Student: The target is the SOUL heme-binding protein from Opitutae: MRVYLFLIALVSSAMATEQAFPPSPVGNPELKTLPAGLLLRASAVGNYFEESNRLFRPLFSYISSHEIAMTTPVEAKIEGAAMSFWVSEGQRAKITASTAAVEVVEIPQRWVASLGDRGSYSANNFVKTRDRLLAWLGPRKDVEAAGVPYAVYWNGPLTPGFLKRFEVHIPVRSASQRQSP

The starting minibinder is: NKLELGLKLEEYSEILFDAVGKGNKKKAKEALKKYIEVLKEFEKVDDDEEDKKKIREKIKYFESFLQ

This is the structural model for those sequences.
């Protein structure tokens, strides 16, 4: 019994797509620091949940033509839609220049509030999890929101919804002055 | 069984992107074809008509990558 569980875990780990950072646990909001890194980004005007197929195709074409191994997670900006793929350090040499459709972006270390959840990658699920995270963040005195909430998708667009894991991030900064107007 | 089919979908997705990273275009195309086949089976066992519609749209979308 233990040997099968160990072998299953080992095989899953060996076959799993590389993760740029650890996923947040489901249901427990946290503050976490995201590493600096390299992203491939496709952007469109409008809403991510209406544009995601249009964003995915140029990114897939880019990684196919450059023979880049996929890394998780996928980051999704909701309004002023963008889809970003992480590029692992081992794949950096395969990156050349931005194209008209795909921007190569160096991103600094980031500090975020994060809440993990399960379910389909939908506007409804984003809003539910975002609102829970905002409710957790709002009364805090140590940090404050410093940017627009966005989605982080751990499974590919091809994974069925009941298996999907995501999280919502809200960029934060230290609350050096917390005053009510 | 939706769970078994879902795990197969995830497996073929991983094979697809691994093949992409290795420049194996033939294997990537084969993995995508197998993914689509499993997705069609997933649609058959799904009992929610709105879900089935979304799955059919997804099938058409990914079939367009095969040209």
């Amino acid at each position: 019994m233990r040997v099968y569980l160990f072998l299953i875990a080992l095989v899953s780990s060996a076959m799993a797509t590389e993760q740029a950072f650890p996923p947040s646990p489901v249901g427990n909001p946290e503050l976490k620091t995201l590493p600096a890194g390299l992203l491939l980004r496709a952007s469109a005007v409008g809403n991510y949940f209406e544009e995601s197929n249009r964003l995915f195709r140029p990114l897939f074409s880019y990684i196919s033509s450059h023979e880049i191994a996929m890394t998780t997670p996928v980051e999704a900006k909701i309004e002023g839609a963008a889809m970003s793929f992480w590029v692992s350090e081992g794949q950096r040499a395969k990156i050349t220049a931005s194209t008209a459709a795909v921007e190569v972006v160096e991103i600094p270390q980031r500090w975020v509030a994060s809440l993990g959840d399960r379910g389909s990658y939908s506007a409804n699920n984003f809003v539910k999890t975002r609102d829970r995270l905002l409710a957790w963040l709002g009364p805090r005195k140590d940090v404050e929101a410093a940017g627009v909430p966005y989605a982080v998708y751990w499974n590919g667009p091809l994974t069925p919804g009941f298996l999907k894991r995501f999280e919502v991030h809200i960029p934060v900064r230290s609350a050096s002055q917390r005053q009510s107007p | 069984n939706k769970l078994e089919l879902g795990l197969k979908l995830e497996e073929y997705s991983e094979i697809l992107f691994d093949a992409v990273g290795k420049g194996n275009k033939k294997k990537a195309k084969e993995a995508l074809k197998k993914y689509i086949e499993v997705l069609k089976e997933f649609e058959k066992v799904d009992d929610d008509e709105e879900d089935k519609k979304k799955i059919r749209e997804k099938i058409k979308y990914f079939e367009s990558f095969l040209q």

Tutor: All structures and binding effects here are model predictions, and experiments might show something different.

Student: What does G23P/Y35F do? The binder's loop residue Gly23 grazes target Glu67, while its Tyr35, in helix 2, rests on target Leu158 and hydrogen-bonds to that residue's backbone.

Tutor: The calculation strongly disfavors it, finding no reliable binding pose. Proline restricts the loop and phenylalanine lacks the hydroxyl, but their effects can't be separated.

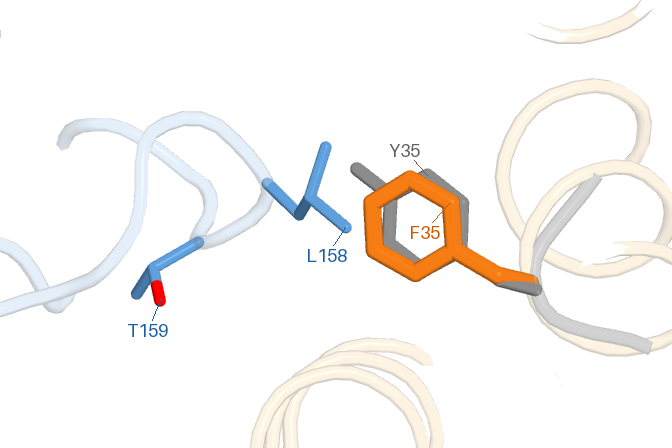
Y35F is overlaid on the earlier pose near target Leu158 and Thr159, with the old side chain gray, the new one orange and target residues blue. Here and below, any dashes link polar atoms that lie close in one sampled model; only those that persist from model to model count as bonds in the text.

Student: And E10L/F42W? Binder Glu10, in helix 1, brushes target Asn155, Thr159 and Leu163; Phe42, in helix 2, lies against target Phe162.

Tutor: The predicted effect is strongly negative, with no dependable placement. Either the lost charge or the larger ring could be responsible.

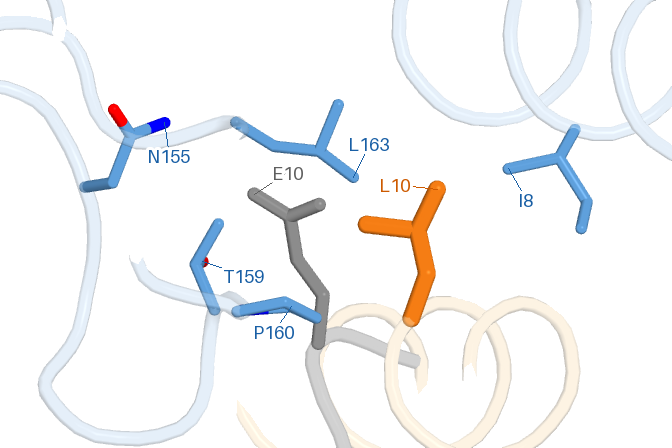
E10L is shown with target Ile8, Asn155, Thr159, Pro160 and Leu163.

Student: What about F42V alone, replacing that ring beside target Phe162?

Tutor: This mutant is heavily disfavored by the calculation and has no convincing pose. Valine is probably too short to reach Phe162, and may also support the binder's helices less well.

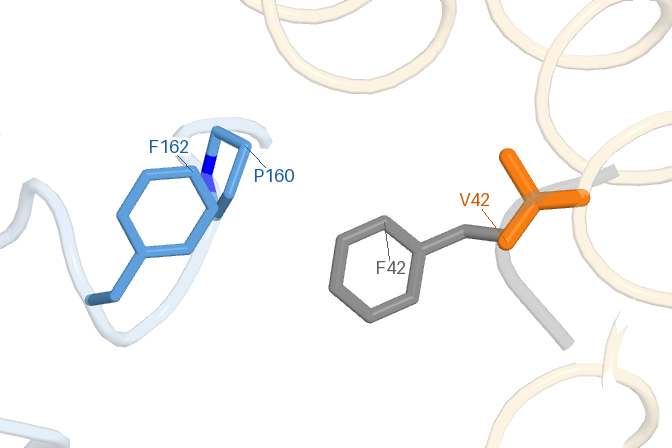
F42V appears beside target Pro160 and Phe162.

Student: How about L3T/Y35F? Binder Leu3 just reaches target Phe162, and Tyr35 has its hold on target Leu158.

Tutor: The modelled interaction gets much weaker, and the docking is uncertain. Y35F recurs, which makes it suspect, but it never appears alone. The starting design remains the current lead.

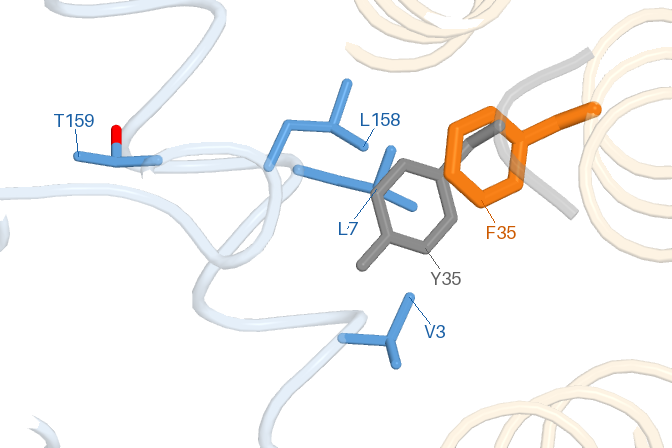
Y35F is shown with target Val3, Leu7, Leu158 and Thr159.

Student: What happens with S13E? The binder's Ser13, in helix 1, touches target Leu158.

Tutor: The calculation favors it, so it becomes the current lead. Glu13 lies against target Gly156 and Leu158, hydrogen-bonding to the Leu158 backbone and to Thr159. Its greater reach plausibly lets it fit along this loop and meet the polar groups there.

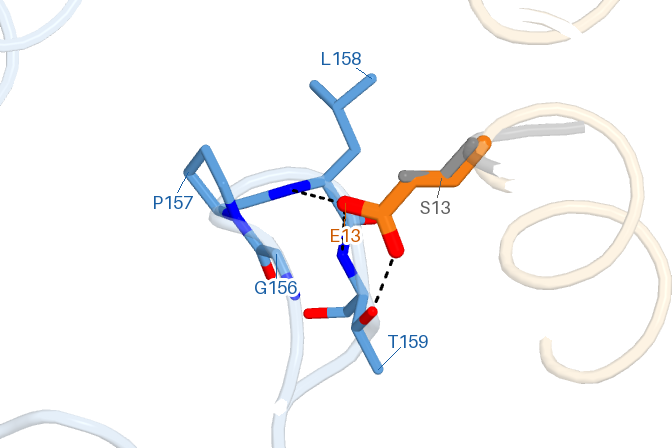
S13E is shown with target Gly156, Pro157, Leu158 and Thr159.

Student: And G6A/Y61F on that background? Binder Gly6 skims target Pro160, Phe162 and Leu163. Tyr61, in helix 3, contacts target Asn53 and Phe56 and hydrogen-bonds to the Asn53 backbone.

Tutor: The predicted effect is negative. Ala6 settles against Pro160 and Phe162, while Phe61 keeps the ring contacts but loses the hydrogen bond. That loss or crowding at position 6 could explain it.

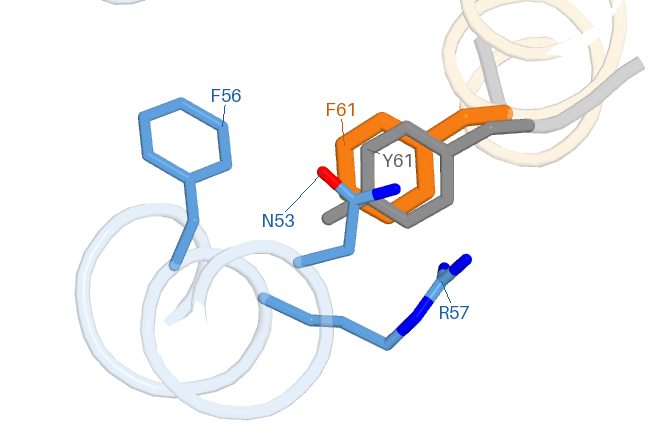
Y61F appears with target Asn53, Phe56 and Arg57.

Student: What about L16Y? Leu16, in the binder's first helix, leans on target Phe60.

Tutor: The modelled interaction weakens sharply. Tyr16 still meets Phe60, but binder Phe17 and Val20 lose target Ile63. Phe17 picks up target Pro157 and Leu158, and binder Lys2 gains target Phe162, suggesting that the bulkier ring shifts the helix.

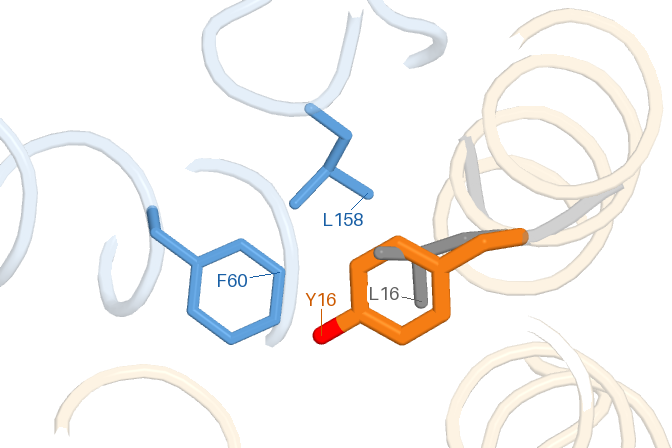
L16Y is shown with target Phe60 and Leu158.

Student: What does G21A do? Binder Gly21, at the end of helix 1, lightly touches target Glu67, Ile68, Ala69 and Lys94.

Tutor: It is strongly disfavored by the calculation, with no trustworthy pose. There may be no room for even a methyl group, or the helix end may need glycine's backbone freedom.

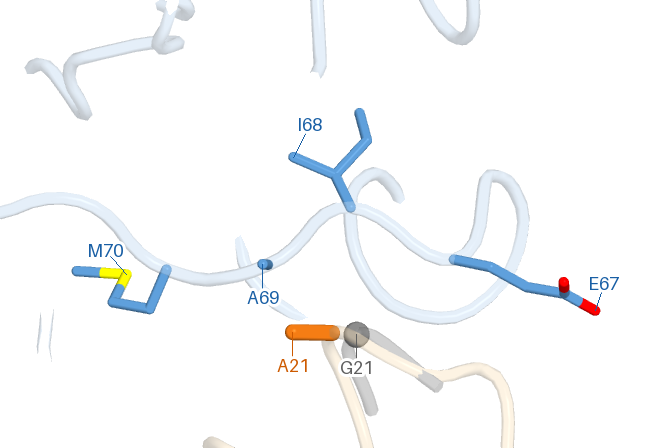
G21A is overlaid on the earlier pose beside target Glu67, Ile68, Ala69 and Met70.

Student: And D47A, in a binder loop with no lasting target contact?

Tutor: The modelled interaction gets weaker. Ala47 makes no lasting contact either, so the interface doesn't explain this.

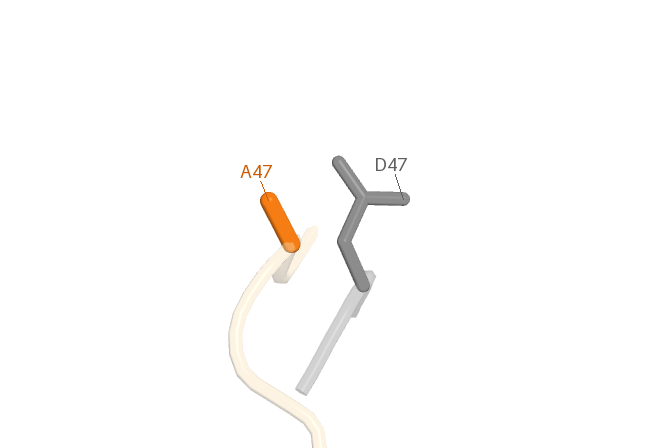
D47A is shown with no target residue close enough to draw.

Student: How does E13Q fare? Binder Glu13 contacts target Gly156 and Leu158, with hydrogen bonds to Leu158 and Thr159.

Tutor: The predicted effect is about neutral, and the current lead keeps Glu13. Gln13 retains only the Gly156 contact. Size and shape may therefore matter more here than the charge or those hydrogen bonds.

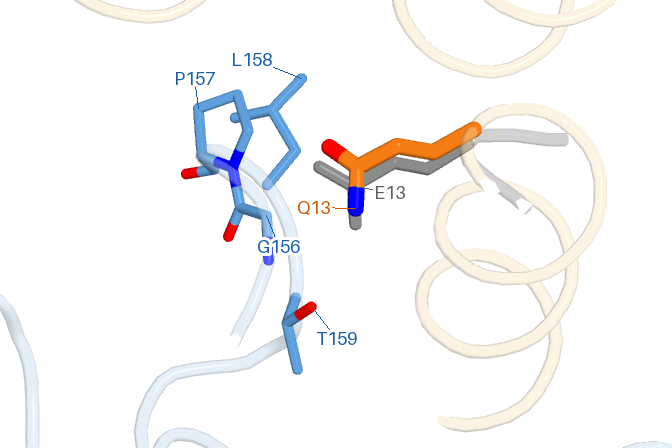
E13Q appears with target Gly156, Pro157, Leu158 and Thr159.

Student: What about F17A? The binder's Phe17, in helix 1, sits among target Phe56, Phe60, Ile63 and Met70.

Tutor: The calculation disfavors it heavily and cannot place the binder reliably. Alanine presumably leaves this hydrophobic pocket empty, removing a central anchor.

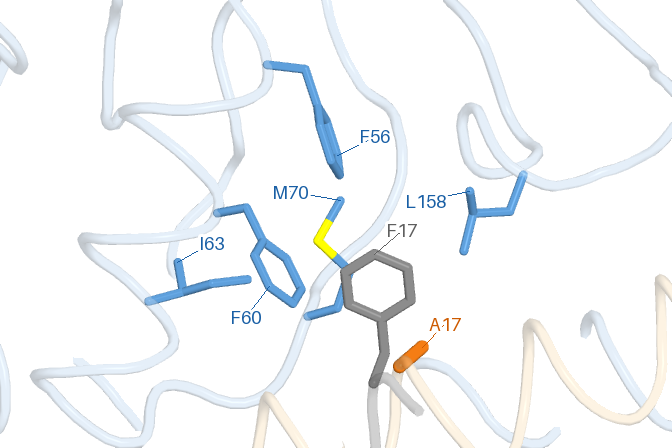
F17A is overlaid on the earlier pose with target Phe56, Phe60, Ile63, Met70 and Leu158.

Student: And K2R/Y35A? Binder Lys2 grazes target Phe162, and Tyr35 has its ring contact and backbone hydrogen bond with target Leu158.

Tutor: The modelled interaction gets much stronger, making this the current lead. Arg2 lies against Phe162, and Ala35 still touches Leu158 without the hydrogen bond. Binder Glu10 now contacts target Thr159, binder Phe62 meets target Pro157, and binder Lys58 hydrogen-bonds to the Pro157 backbone.

Removing the ring may let the target loop nestle closer, which phenylalanine would not allow. Arginine's flat tip also suits an aromatic partner, though, and neither swap can be credited alone.

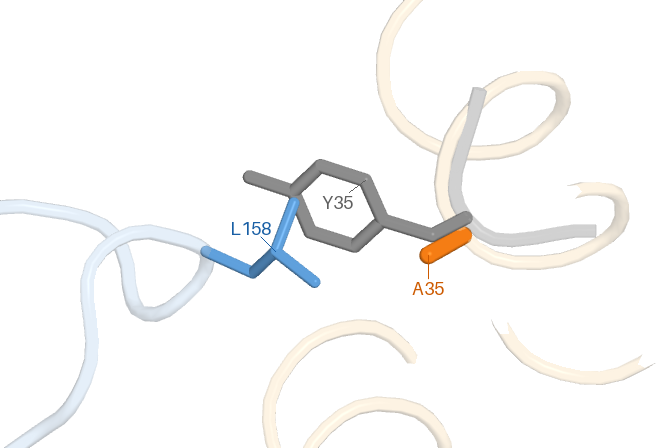
Y35A is shown beside target Leu158.

Student: With those carried forward, what does E13R do? Binder Glu13 now lies against target Gly156 and Leu158, hydrogen-bonding to both backbones and to Thr159.

Tutor: The predicted effect is strongly negative. Arg13 keeps only a Leu158 contact. Binder Leu9 trades target Pro160 for Leu158, Glu10 loses target Leu163 but hydrogen-bonds to Thr159, and Lys58 ends up near the like-charged target Lys164. Since glutamine is tolerated, arginine's length or positive charge is the likelier problem.

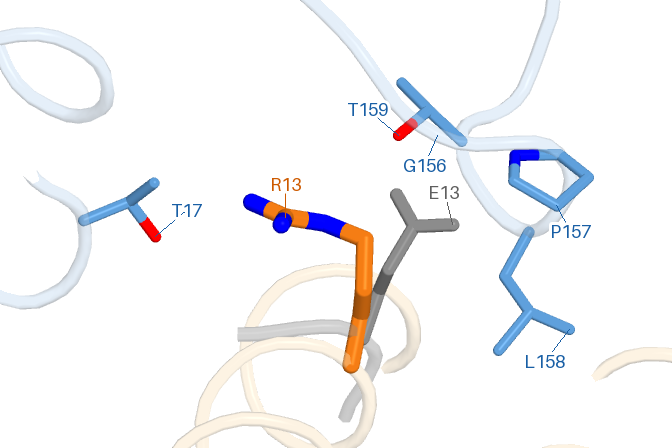
E13R appears with target Thr17, Gly156, Pro157, Leu158 and Thr159.

Student: How about G6H/L16I? Binder Gly6 brushes target Pro160, Phe162 and Leu163, while Leu16 now only skims target Phe60 and Leu158.

Tutor: The modelled interaction is far weaker. His6 meets Pro160 and Phe162, and Ile16 meets Phe60, but binder Glu10 loses target Thr159 and Leu163, and binder Phe42 loses Phe162. Histidine may wedge the surfaces apart, although branched isoleucine could contribute.

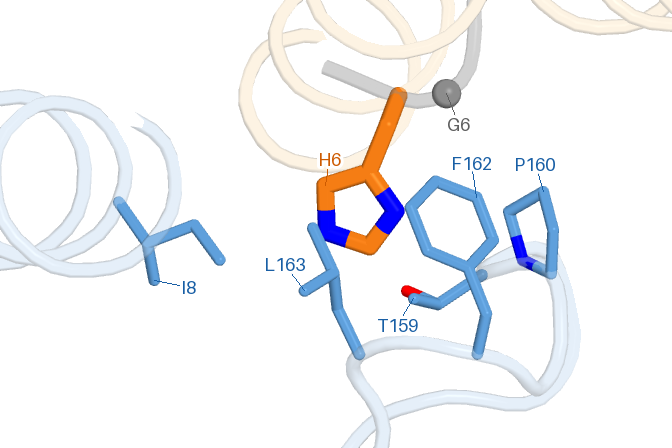
G6H is shown with target Ile8, Thr159, Pro160, Phe162 and Leu163.

Student: And L16F/F62W? Binder Leu16 has those same light contacts, and Phe62, in helix 3, rests on target Pro157 and Leu158.

Tutor: This mutant is disfavored by the calculation. Phe16 contacts target Phe60, and Trp62 adds target Phe56. However, binder Leu9 moves from target Pro160 to Leu158, Phe17 exchanges target Ile63 for Pro157, and Ala35 loses Leu158. One or both larger rings seem to displace existing packing.

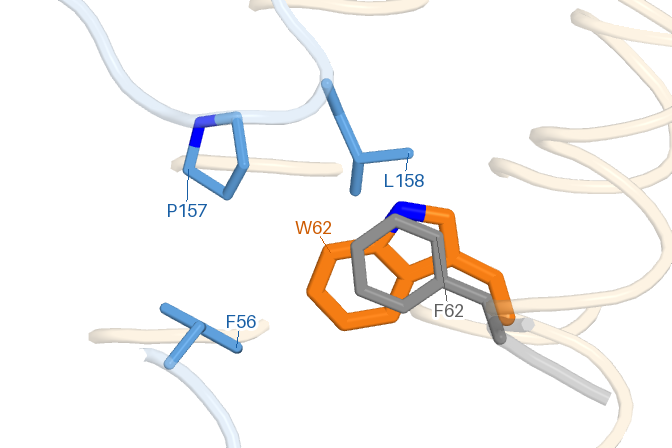
F62W appears with target Phe56, Pro157 and Leu158.

Student: What does E14R do? Glu14, in the binder's first helix, just reaches target Met15.

Tutor: The modelled interaction is essentially unchanged, so the swap isn't kept. Arg14 lies against Met15, but this position seems peripheral enough to accept either charge.

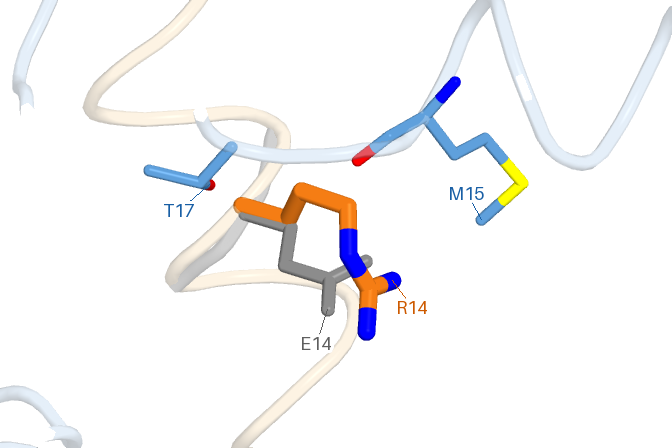
E14R is shown with target Met15 and Thr17.

Student: And E13Y/Y61Q? Binder Glu13 holds target Gly156, Leu158 and Thr159, while Tyr61 hydrogen-bonds to target Asn53 and rests on it and Phe56.

Tutor: The predicted effect is strongly negative, and no credible pose emerges. Tyrosine may be too bulky for the loop, and glutamine gives up an aromatic contact; either could be enough.

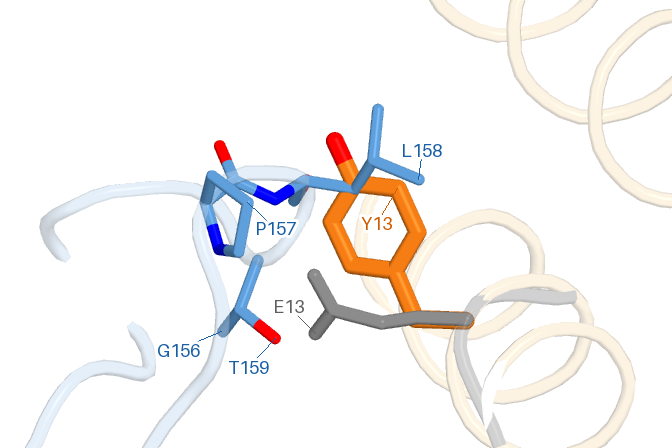
E13Y is overlaid on the earlier pose with target Gly156, Pro157, Leu158 and Thr159.

Student: Which design comes out best overall?

Tutor: The one carrying K2R/S13E/Y35A, which the calculation favors far above the start, with a confidently modelled interface: NRLELGLKLEEYEEILFDAVGKGNKKKAKEALKKAIEVLKEFEKVDDDEEDKKKIREKIKYFESFLQ

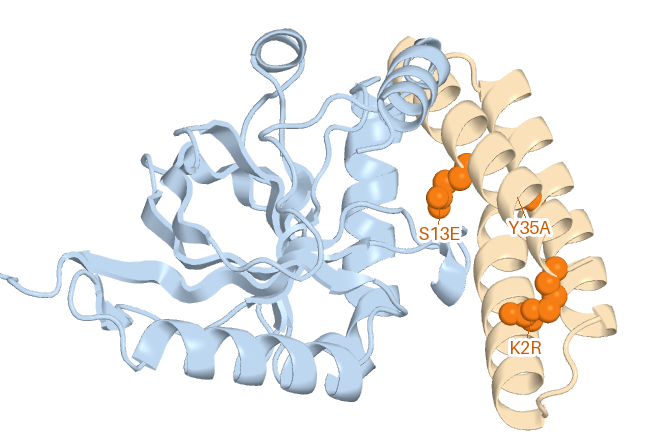
The final complex shows the target in pale blue, the binder in pale orange and side chains that differ from the start as orange spheres.

Student: So what does this target want from a binder?

Tutor: The predictions favor hydrophobic coverage of the target's helical patch at Phe56, Phe60, Ile63 and Met70, with a large ring at binder position 17. Binder Val20 and Phe65 flank it, and binder Ser64 hydrogen-bonds to target Arg57, though none of these three is varied. Binder Tyr61 offers both a ring and a hydrogen bond at target Asn53.

Along the target's stretch from Gly156 to Leu163, the predictions favor a medium-length polar side chain, glutamate or glutamine, at binder position 13, and phenylalanine at 42. They also favor Arg2 and Ala35 as a pair, with binder Leu9, Glu10, Lys58 and Phe62 completing the fit.

They argue against arginine at binder position 13, tyrosine at 16, valine at 42 and alanine at 17, 21 or 47. Extra bulk at 6 or 62 is also suspect, though seen only in paired swaps. On this surface, a new contact is often predicted to come at the expense of the packing around it.